# Designing a minibinder for molybdopterin synthase

The target is the catalytic subunit of molybdopterin synthase from Alphaproteobacteria, an enzyme of molybdenum cofactor biosynthesis.

Target sequence: MGVRVQTDPFNAGAELKTFSSVQTNAGAVVTFTGIVRDLPDNPLAFMEIEHYPGMTEKALEKICDTAIERWKLADALVIHRYGKLTAGEDIMMVATASKHRKDAFEAAEFLMDYLKSRAPFWKKEHAKDGADWVAQRSEDEDALNRW

The starting binder has 94 residues: QKLPFDTVDELRELLKKRNLEVSEDIAKRILDFVKTALEFAEGPDSPFNVENPSAELSVDGDKVTVRVTFEEDGKEVTYEITYKIDDNKIIPLQ

In silico complex, binder last:
Amino acid sequence: MGVRVQTDPFNAGAELKTFSSVQTNAGAVVTFTGIVRDLPDNPLAFMEIEHYPGMTEKALEKICDTAIERWKLADALVIHRYGKLTAGEDIMMVATASKHRKDAFEAAEFLMDYLKSRAPFWKKEHAKDGADWVAQRSEDEDALNRW
Amino acid sequence: QKLPFDTVDELRELLKKRNLEVSEDIAKRILDFVKTALEFAEGPDSPFNVENPSAELSVDGDKVTVRVTFEEDGKEVTYEITYKIDDNKIIPLQ
């Protein structure tokens, strides 16, 4: 089980290969990589991510242990960046390993739901013009939620 | 549980009384982070299984230290982060 919270970039493909290569009792590996996306109408200058040092790492370790116990995973990996990130950079990745694909998929989704909603990260997007970027994000969410 | 501040305005007034004036954005960032940490520690999906989370704030010159304290498995645990305030920026220190 691996948890890293770091400012430096990581190579998701290399991390996945390393993770997979050390599995001795797994028939399935699932991974997800989150990427900074650019909005065509309001280009992003950068994304700012902060964490609570010590607490964030411990929280991710505990939730990984929960996923391993609940889905009987052979292994789990979570890498999450903080600091200043620009469009196209990888933000985070999750990898899960298990005997059967159902457990690997479900555990990966569980970890992603936690990271997206509950993990102690603070995030802010900074548009290139600065003044209007929050309104445009709200517009995208409103379009999705209005149905 | 009890916070020494609940709103951006309350946090800004607390810091101002200690001779540290911060922008609304900086105060909101600190407040959001503290509330996120407390909600995470206490929330129904929390892996910490904690009781009575609290936060304290201290100021030393241009530095603000936030300490979050709660009980985990019968033991008191404290996490803290120190921010250096530089005009319109906040710089997390260990």
């Amino acid at each position: 089980m691996g948890v890293r919270v770091q400012t430096d970039p990581f190579n998701a493909g290399a991390e996945l290969k390393t993770f997979s290569s050390v599995q001795t009792n797994a028939g399935a590996v699932v991974t997800f990589t989150g990427i900074v996306r650019d909005l065509p109408d309001n280009p992003l200058a950068f994304m700012e991510i902060e964490h609570y040092p010590g607490m964030t790492e411990k929280a991710l370790e505990k939730i990984c242990d929960t996923a391993i116990e609940r889905w009987k995973l052979a292994d789990a990996l979570v890498i999450h960046r903080y600091g200043k990130l620009t469009a196209g950079e990888d933000i985070m990745m999750v990898a899960t390993a298990s005997k059967h694909r159902k457990d690997a998929f479900e555990a990966a989704e569980f970890l992603m739901d936690y990271l997206k909603s509950r993990a102690p990260f603070w995030k802010k997007e900074h548009a290139k013009d600065g003044a209007d970027w929050v309104a445009q994000r709200s517009e995208d969410e409103d379009a999705l939620n209005r149905w | 549980q009890k916070l020494p501040f609940d709103t951006v305005d309350e946090l800004r007034e607390l810091l101002k009384k200690r001779n540290l004036e911060v922008s609304e954005d900086i105060a909101k960032r600190i407040l959001d982070f503290v509330k996120t940490a407390l909600e995470f520690a206490e929330g129904p999906d929390s892996p910490f299984n904690v009781e009575n989370p609290s936060a304290e704030l201290s100021v030393d010159g241009d530095k603000v230290t936030v300490r979050v304290t709660f009980e985990e498995d019968g033991k008191e645990v404290t996490y803290e982060i120190t921010y250096k305030i530089d005009d319109n920026k906040i710089i997390p220190l260990q």

The target's site comprises helix residues M55, K58, A59, K62, I63, Y114 and R118, strand residues E50 and W122, and loop residues Y52, P53, G54, A119 and P120.

Every structure and binding effect here is a prediction, presumably reasonable but never measured. Each mutant changes the binder and is compared with the incumbent, the best design so far.

## F70->M

Problem: What does F70->M, in strand 2, do?

Solution: It is computed to be neutral. F70 has no lasting target contact, and methionine only grazes target M55. The starting design remains the incumbent.

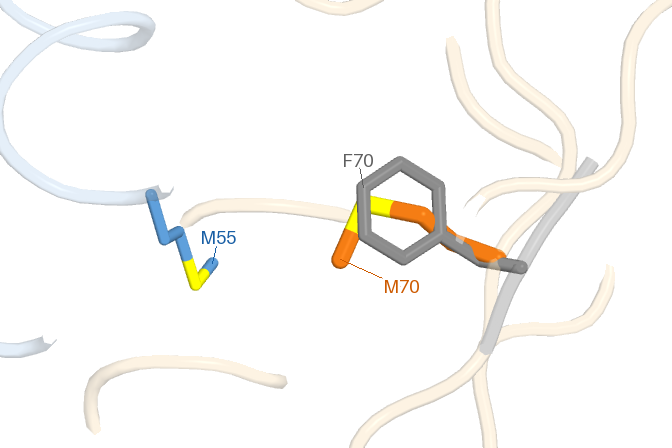
F70->M beside target M55, with the old side chain gray, the new one orange and target residues blue. Throughout, dashed lines are the polar contacts of just the one model drawn; the description keeps to bonds found in a majority of the models.

## Y79->H

Problem: How does Y79->H, in strand 3, fare?

Solution: It is predicted to weaken binding and is dropped. Tyrosine rests against target G54 and M55 and hydrogen-bonds to target K58. With histidine, no reliable pose emerges; perhaps the smaller, more polar ring covers this patch poorly.

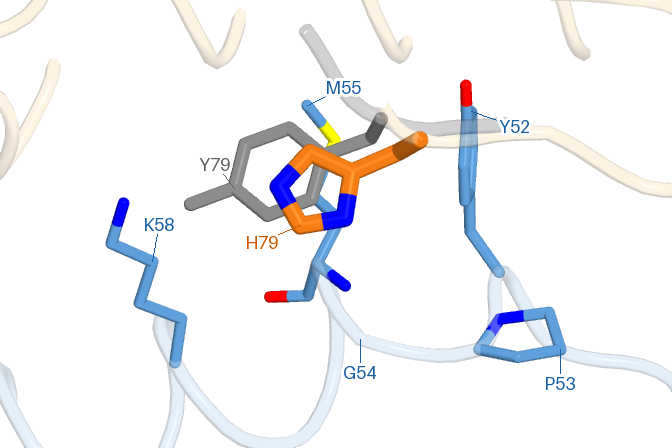
Y79->H with target Y52, G54, M55 and K58.

## F33->N and E80->S

Problem: What follows from F33->N in helix 2 with E80->S in strand 3?

Solution: The pair is computed to be favorable and becomes the incumbent. F33 packs against target Y52; asparagine keeps that contact, reaches target W122 and hydrogen-bonds to target E50. S80 brushes target Y52 and P53, where glutamate had no steady partner. An amide plausibly suits this partly polar edge, though neither change is tested alone.

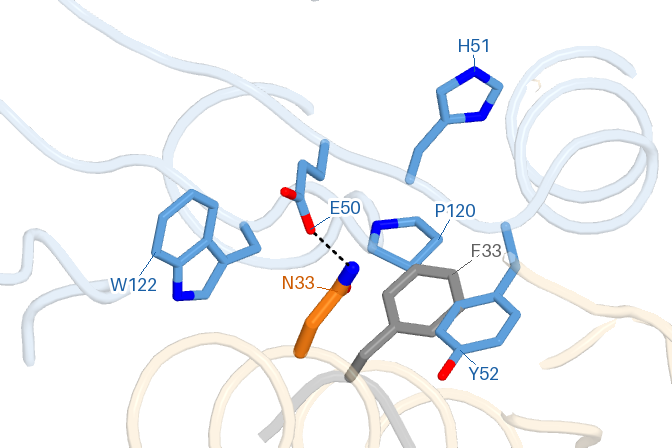
F33->N with target E50, Y52 and W122.

## D25->P and Y79->F

Problem: What happens with D25->P in helix 2 and Y79->F in strand 3?

Solution: This mutant is predicted to weaken binding, so the incumbent stays. Position 25 lacks steady target contact either way. F79 retains tyrosine's packing on target Y52, G54 and M55 and adds K58. However, binder R29 loses packing on target E50 and W122 and nears the like-charged target K124. Proline may disturb the helix, but the pair cannot establish that.

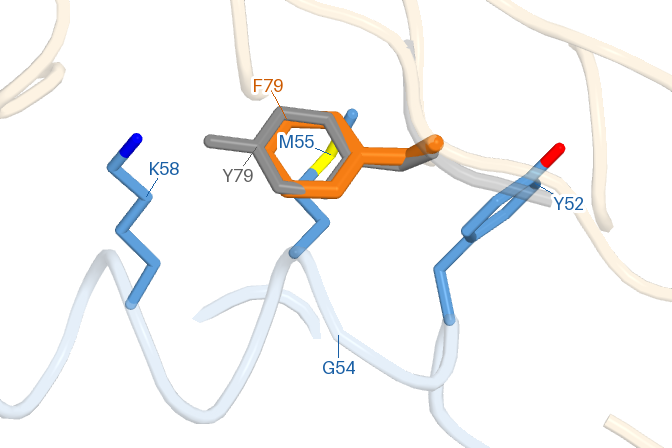
Y79->F with target Y52, G54, M55 and K58, the old binder laid onto the new pose.

## T36->N, D45->Y, S80->P and I81->V

Problem: How do T36->N in helix 2, D45->Y in a loop, and S80->P and I81->V in strand 3 combine?

Solution: Together they are predicted to strengthen binding, and all are carried forward. The pose shifts, and position 36 moves from target P120 to W122. Y45 trades aspartate's salt bridge with target R118 for packing against it, and forms a backbone hydrogen bond to target Y114. P80, like serine, barely reaches the target, while V81 meets target Y52 and P53 instead of H51 and Y52.

Binder P47 and F48 also gain packing on the target helix around K62. Better seating of this loop may help, but no single change can take the credit.

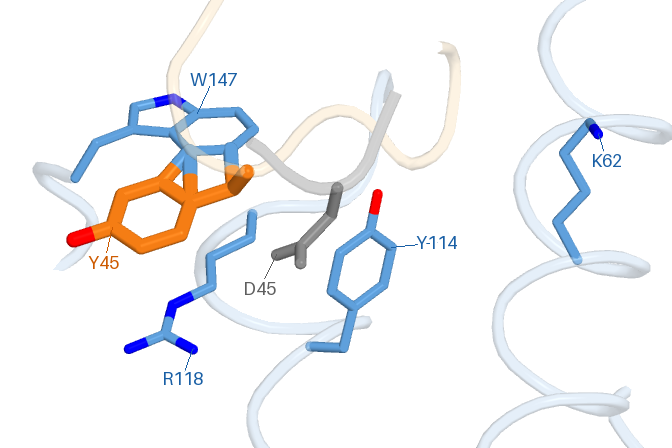
D45->Y with target K62, Y114 and R118.

## Y79->F

Problem: What does Y79->F do alone in this incumbent?

Solution: It is computed to be favorable and is kept. Both residues pack on target Y52, G54, M55 and K58, with a backbone hydrogen bond to Y52. Binder N33 gains packing on target Y52, and binder A41 on target M55. The hydroxyl seems dispensable in this largely nonpolar setting. The earlier loss may therefore reflect D25->P or the different background.

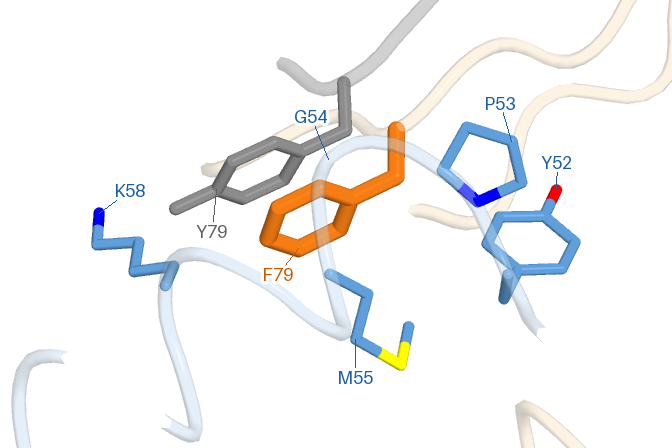
Y79->F with target Y52, G54, M55 and K58.

## N36->I and F40->L

Problem: What is the effect of N36->I and F40->L, both in helix 2?

Solution: The pair is predicted to weaken binding greatly and is set aside. I36 adds target P120 to its W122 contact, and L40 adds target M55 to A59 and P120. Yet binder A37 and A41 lose target M55, and binder N33 loses target Y52. The branched side chains may reseat the helix, so touching more residues need not mean fitting better.

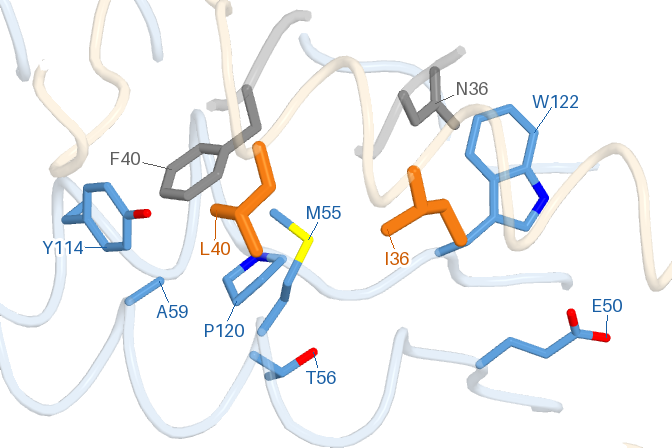
F40->L and N36->I with target M55, A59, P120 and W122.

## N33->W and V68->N

Problem: How does the binder respond to N33->W in helix 2 with V68->N in strand 2?

Solution: The combination is computed to be strongly unfavorable; the incumbent stands. Tryptophan meets target Y52 as asparagine does, but N68 gives up valine's packing on target Y52 and M55. The pose shifts, taking binder A37 and A41 off target M55. Added bulk, polarity in a nonpolar patch, or both could be responsible.

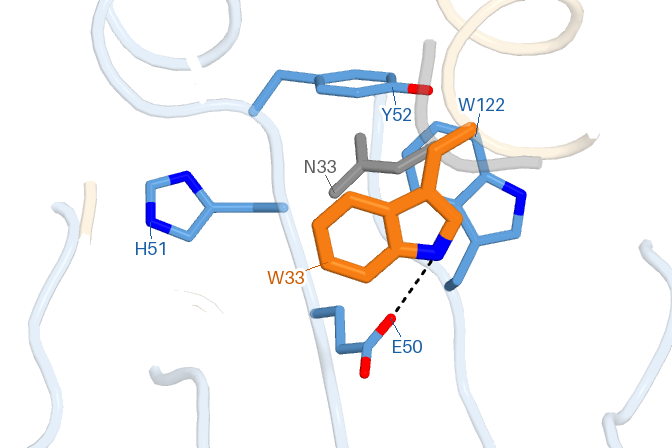
N33->W with target E50, Y52 and W122.

## F40->A

Problem: What does F40->A alone do in helix 2?

Solution: It is predicted to weaken binding sharply and is discarded. Phenylalanine spans target A59 and P120, whereas alanine reaches only P120. Binder A37 and A41 again lose target M55, suggesting that the ring both fills space and positions the helix.

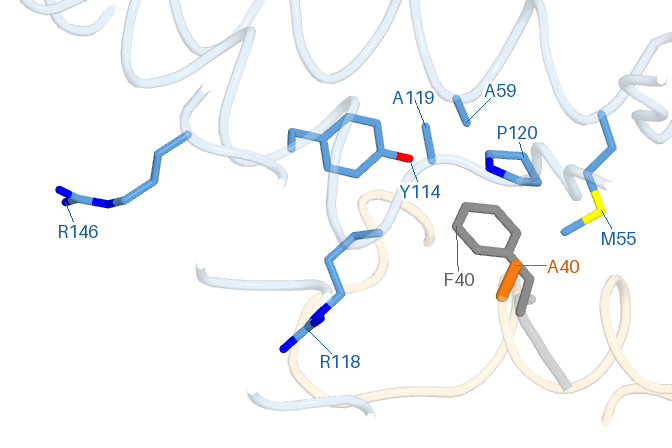
F40->A with target M55, A59 and P120.

## A37->F

Problem: What comes of A37->F, in helix 2?

Solution: The change is computed to be highly unfavorable and is not kept. Both side chains touch target Y52 and M55, but with phenylalanine, binder V66 loses its backbone hydrogen bond to target Y52 and binder V68 its packing there. The ring probably crowds a space that alanine fits.

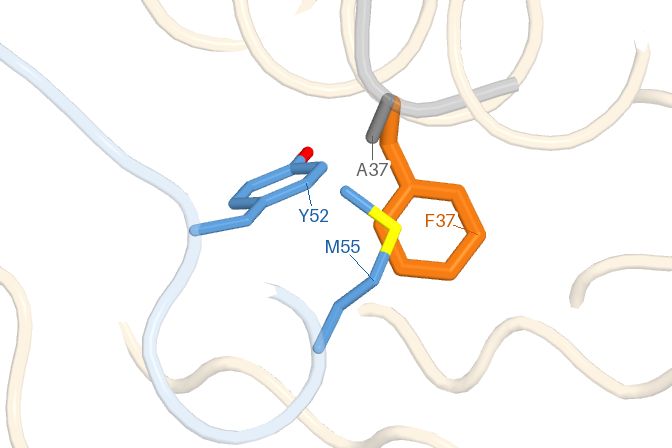
A37->F with target Y52 and M55.

## L38->M, F40->E, A41->L and P47->E

Problem: How do L38->M, F40->E and A41->L in helix 2 fare with P47->E in the following loop?

Solution: The set is predicted to weaken binding substantially, leaving the incumbent in place. Position 38 stays out of contact, and L41 meets target M55 as alanine does. E40 and E47 both lose target A59, though E47 gains target Y114, and binder Y45 loses its backbone hydrogen bond. Carboxylates probably suit this nonpolar surface poorly, but the four effects cannot be separated.

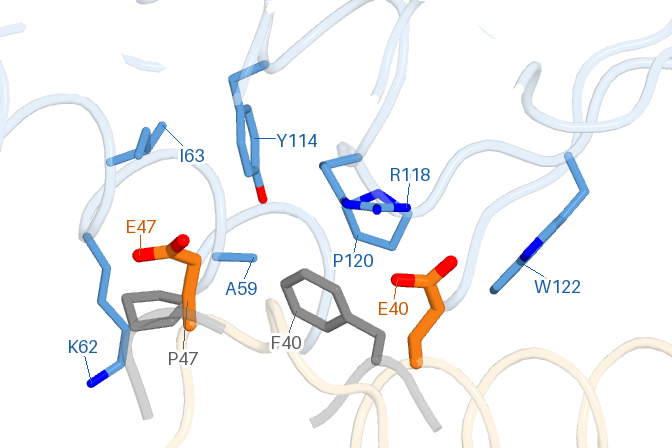
F40->E and P47->E with target A59, K62, I63, Y114 and P120.

## Y45->F

Problem: What does Y45->F do in the loop?

Solution: No clear difference in binding is predicted, and the incumbent keeps tyrosine. Phenylalanine preserves the packing on target R118 and the backbone hydrogen bond to target Y114, so the hydroxyl appears to matter little.

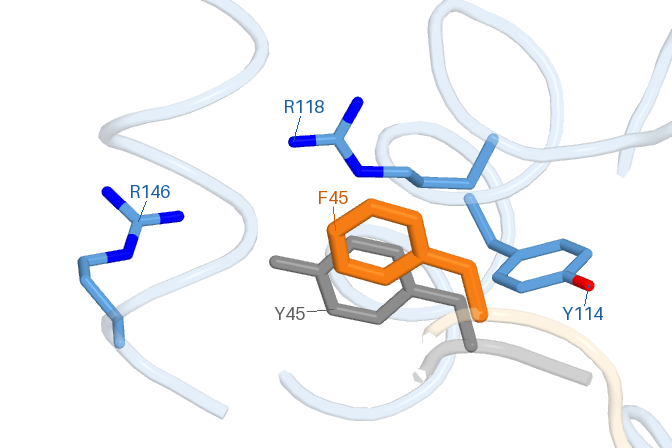
Y45->F with target Y114 and R118.

## V66->T and I90->L

Problem: What results from V66->T in strand 2 with I90->L in strand 4?

Solution: This mutant is predicted to strengthen binding and becomes the incumbent. Threonine keeps valine's backbone hydrogen bond to target Y52 and adds a side-chain one. Binder N33 exchanges packing on target Y52 for a hydrogen bond to target E50. Position 90 has no steady target contact, so threonine's hydroxyl is the likelier cause, though it is not isolated.

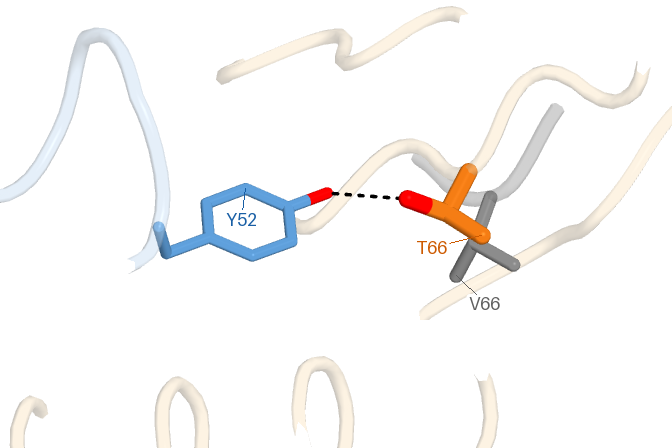
V66->T with target Y52.

## Y45->Q

Problem: How does the loop change Y45->Q turn out?

Solution: It is computed to be unfavorable, so tyrosine stays. Glutamine still lies against target R118, but the backbone hydrogen bond to target Y114 disappears. Since tyrosine and phenylalanine both support that bond, a ring may hold the loop in position.

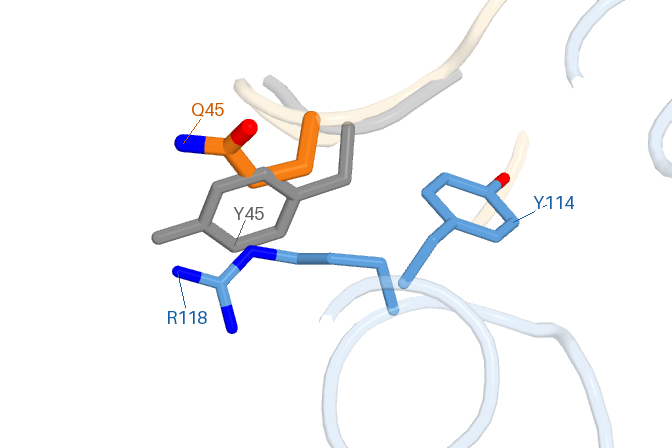
Y45->Q with target Y114 and R118.

## F5->H

Problem: What does F5->H, in an N-terminal loop, do?

Solution: Predicted binding is essentially unchanged, and the incumbent remains. Neither residue has a steady target partner.

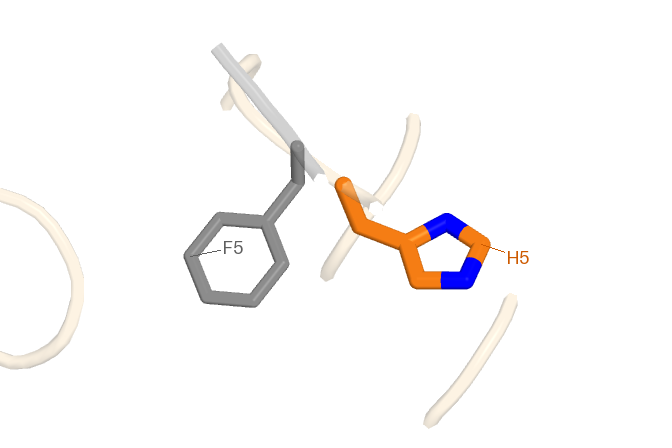
F5->H, with the old binder laid onto the new pose and no target residue near enough to draw.

## A37->D and V68->N

Problem: What happens when A37->D in helix 2 joins V68->N in strand 2?

Solution: The pair is predicted to weaken binding severely and is dropped. Alanine and valine both pack on target Y52 and M55, while the mutant has no dependable pose. Burying polar groups there is probably costly, though either change could dominate.

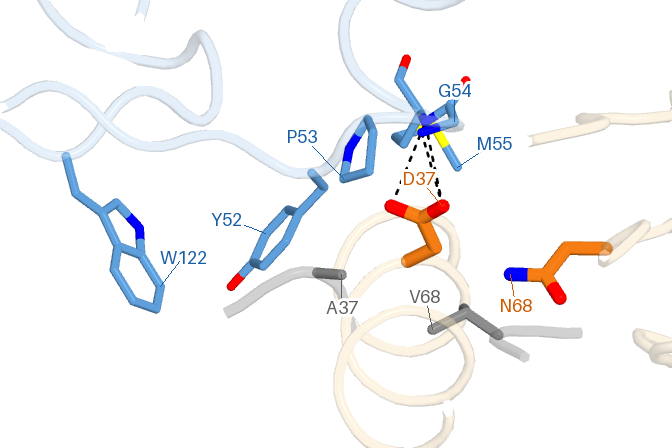
A37->D and V68->N with target Y52 and M55.

## K63->T

Problem: How does K63->T, in strand 2, fare?

Solution: It is computed to be neutral and is not adopted. Neither lysine nor threonine makes lasting contact with the target.

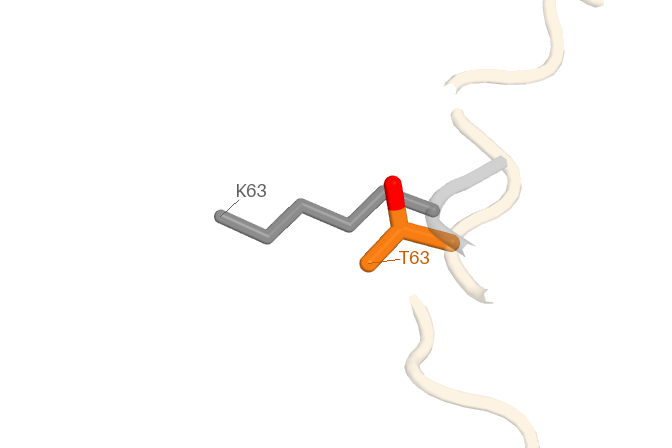
K63->T, with no target residue near enough to draw.

## The resulting design

The best design carries F33->N, T36->N, D45->Y, V66->T, Y79->F, E80->P (by way of serine), I81->V and I90->L. It is predicted to bind far more strongly than the start, with a confidently modelled interface.

Its sequence: QKLPFDTVDELRELLKKRNLEVSEDIAKRILDNVKNALEFAEGPYSPFNVENPSAELSVDGDKVTTRVTFEEDGKEVTFPVTYKIDDNKLIPLQ

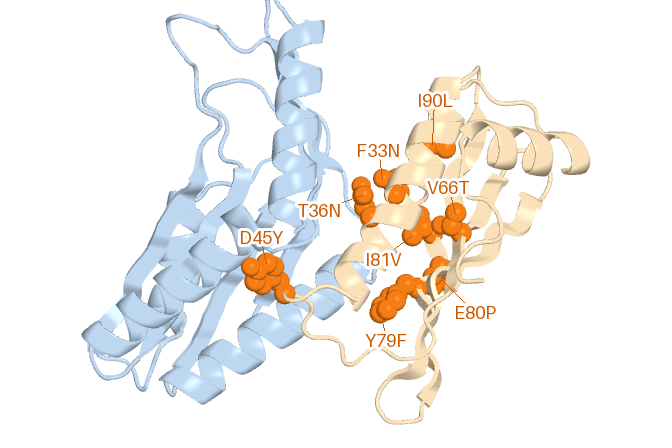
The final complex, with the target pale blue, the binder pale orange and side chains that differ from the start as orange spheres.

## What this target wants

The predictions favor close nonpolar packing around target Y52 and M55, supplied by small side chains at binder 37 and 41, valines at 68 and 81, and phenylalanine at 79. They also favor phenylalanine at binder 40, spanning target A59 and P120, and an aromatic ring at binder 45 against target R118. Binder P47 and F48 cover the target helix around A59 and K62.

Polar groups appear best placed where they have partners: binder T66 with target Y52, binder R29 and N33 with target E50, and binder E72 with target K62. Support for these is less direct, since none is changed alone.

The predictions argue against bulk at binder 37, shrinking 40, histidine at 79 and glutamine at 45. Mutants with several changes also caution against polar or charged side chains at binder 37, 40, 47 and 68.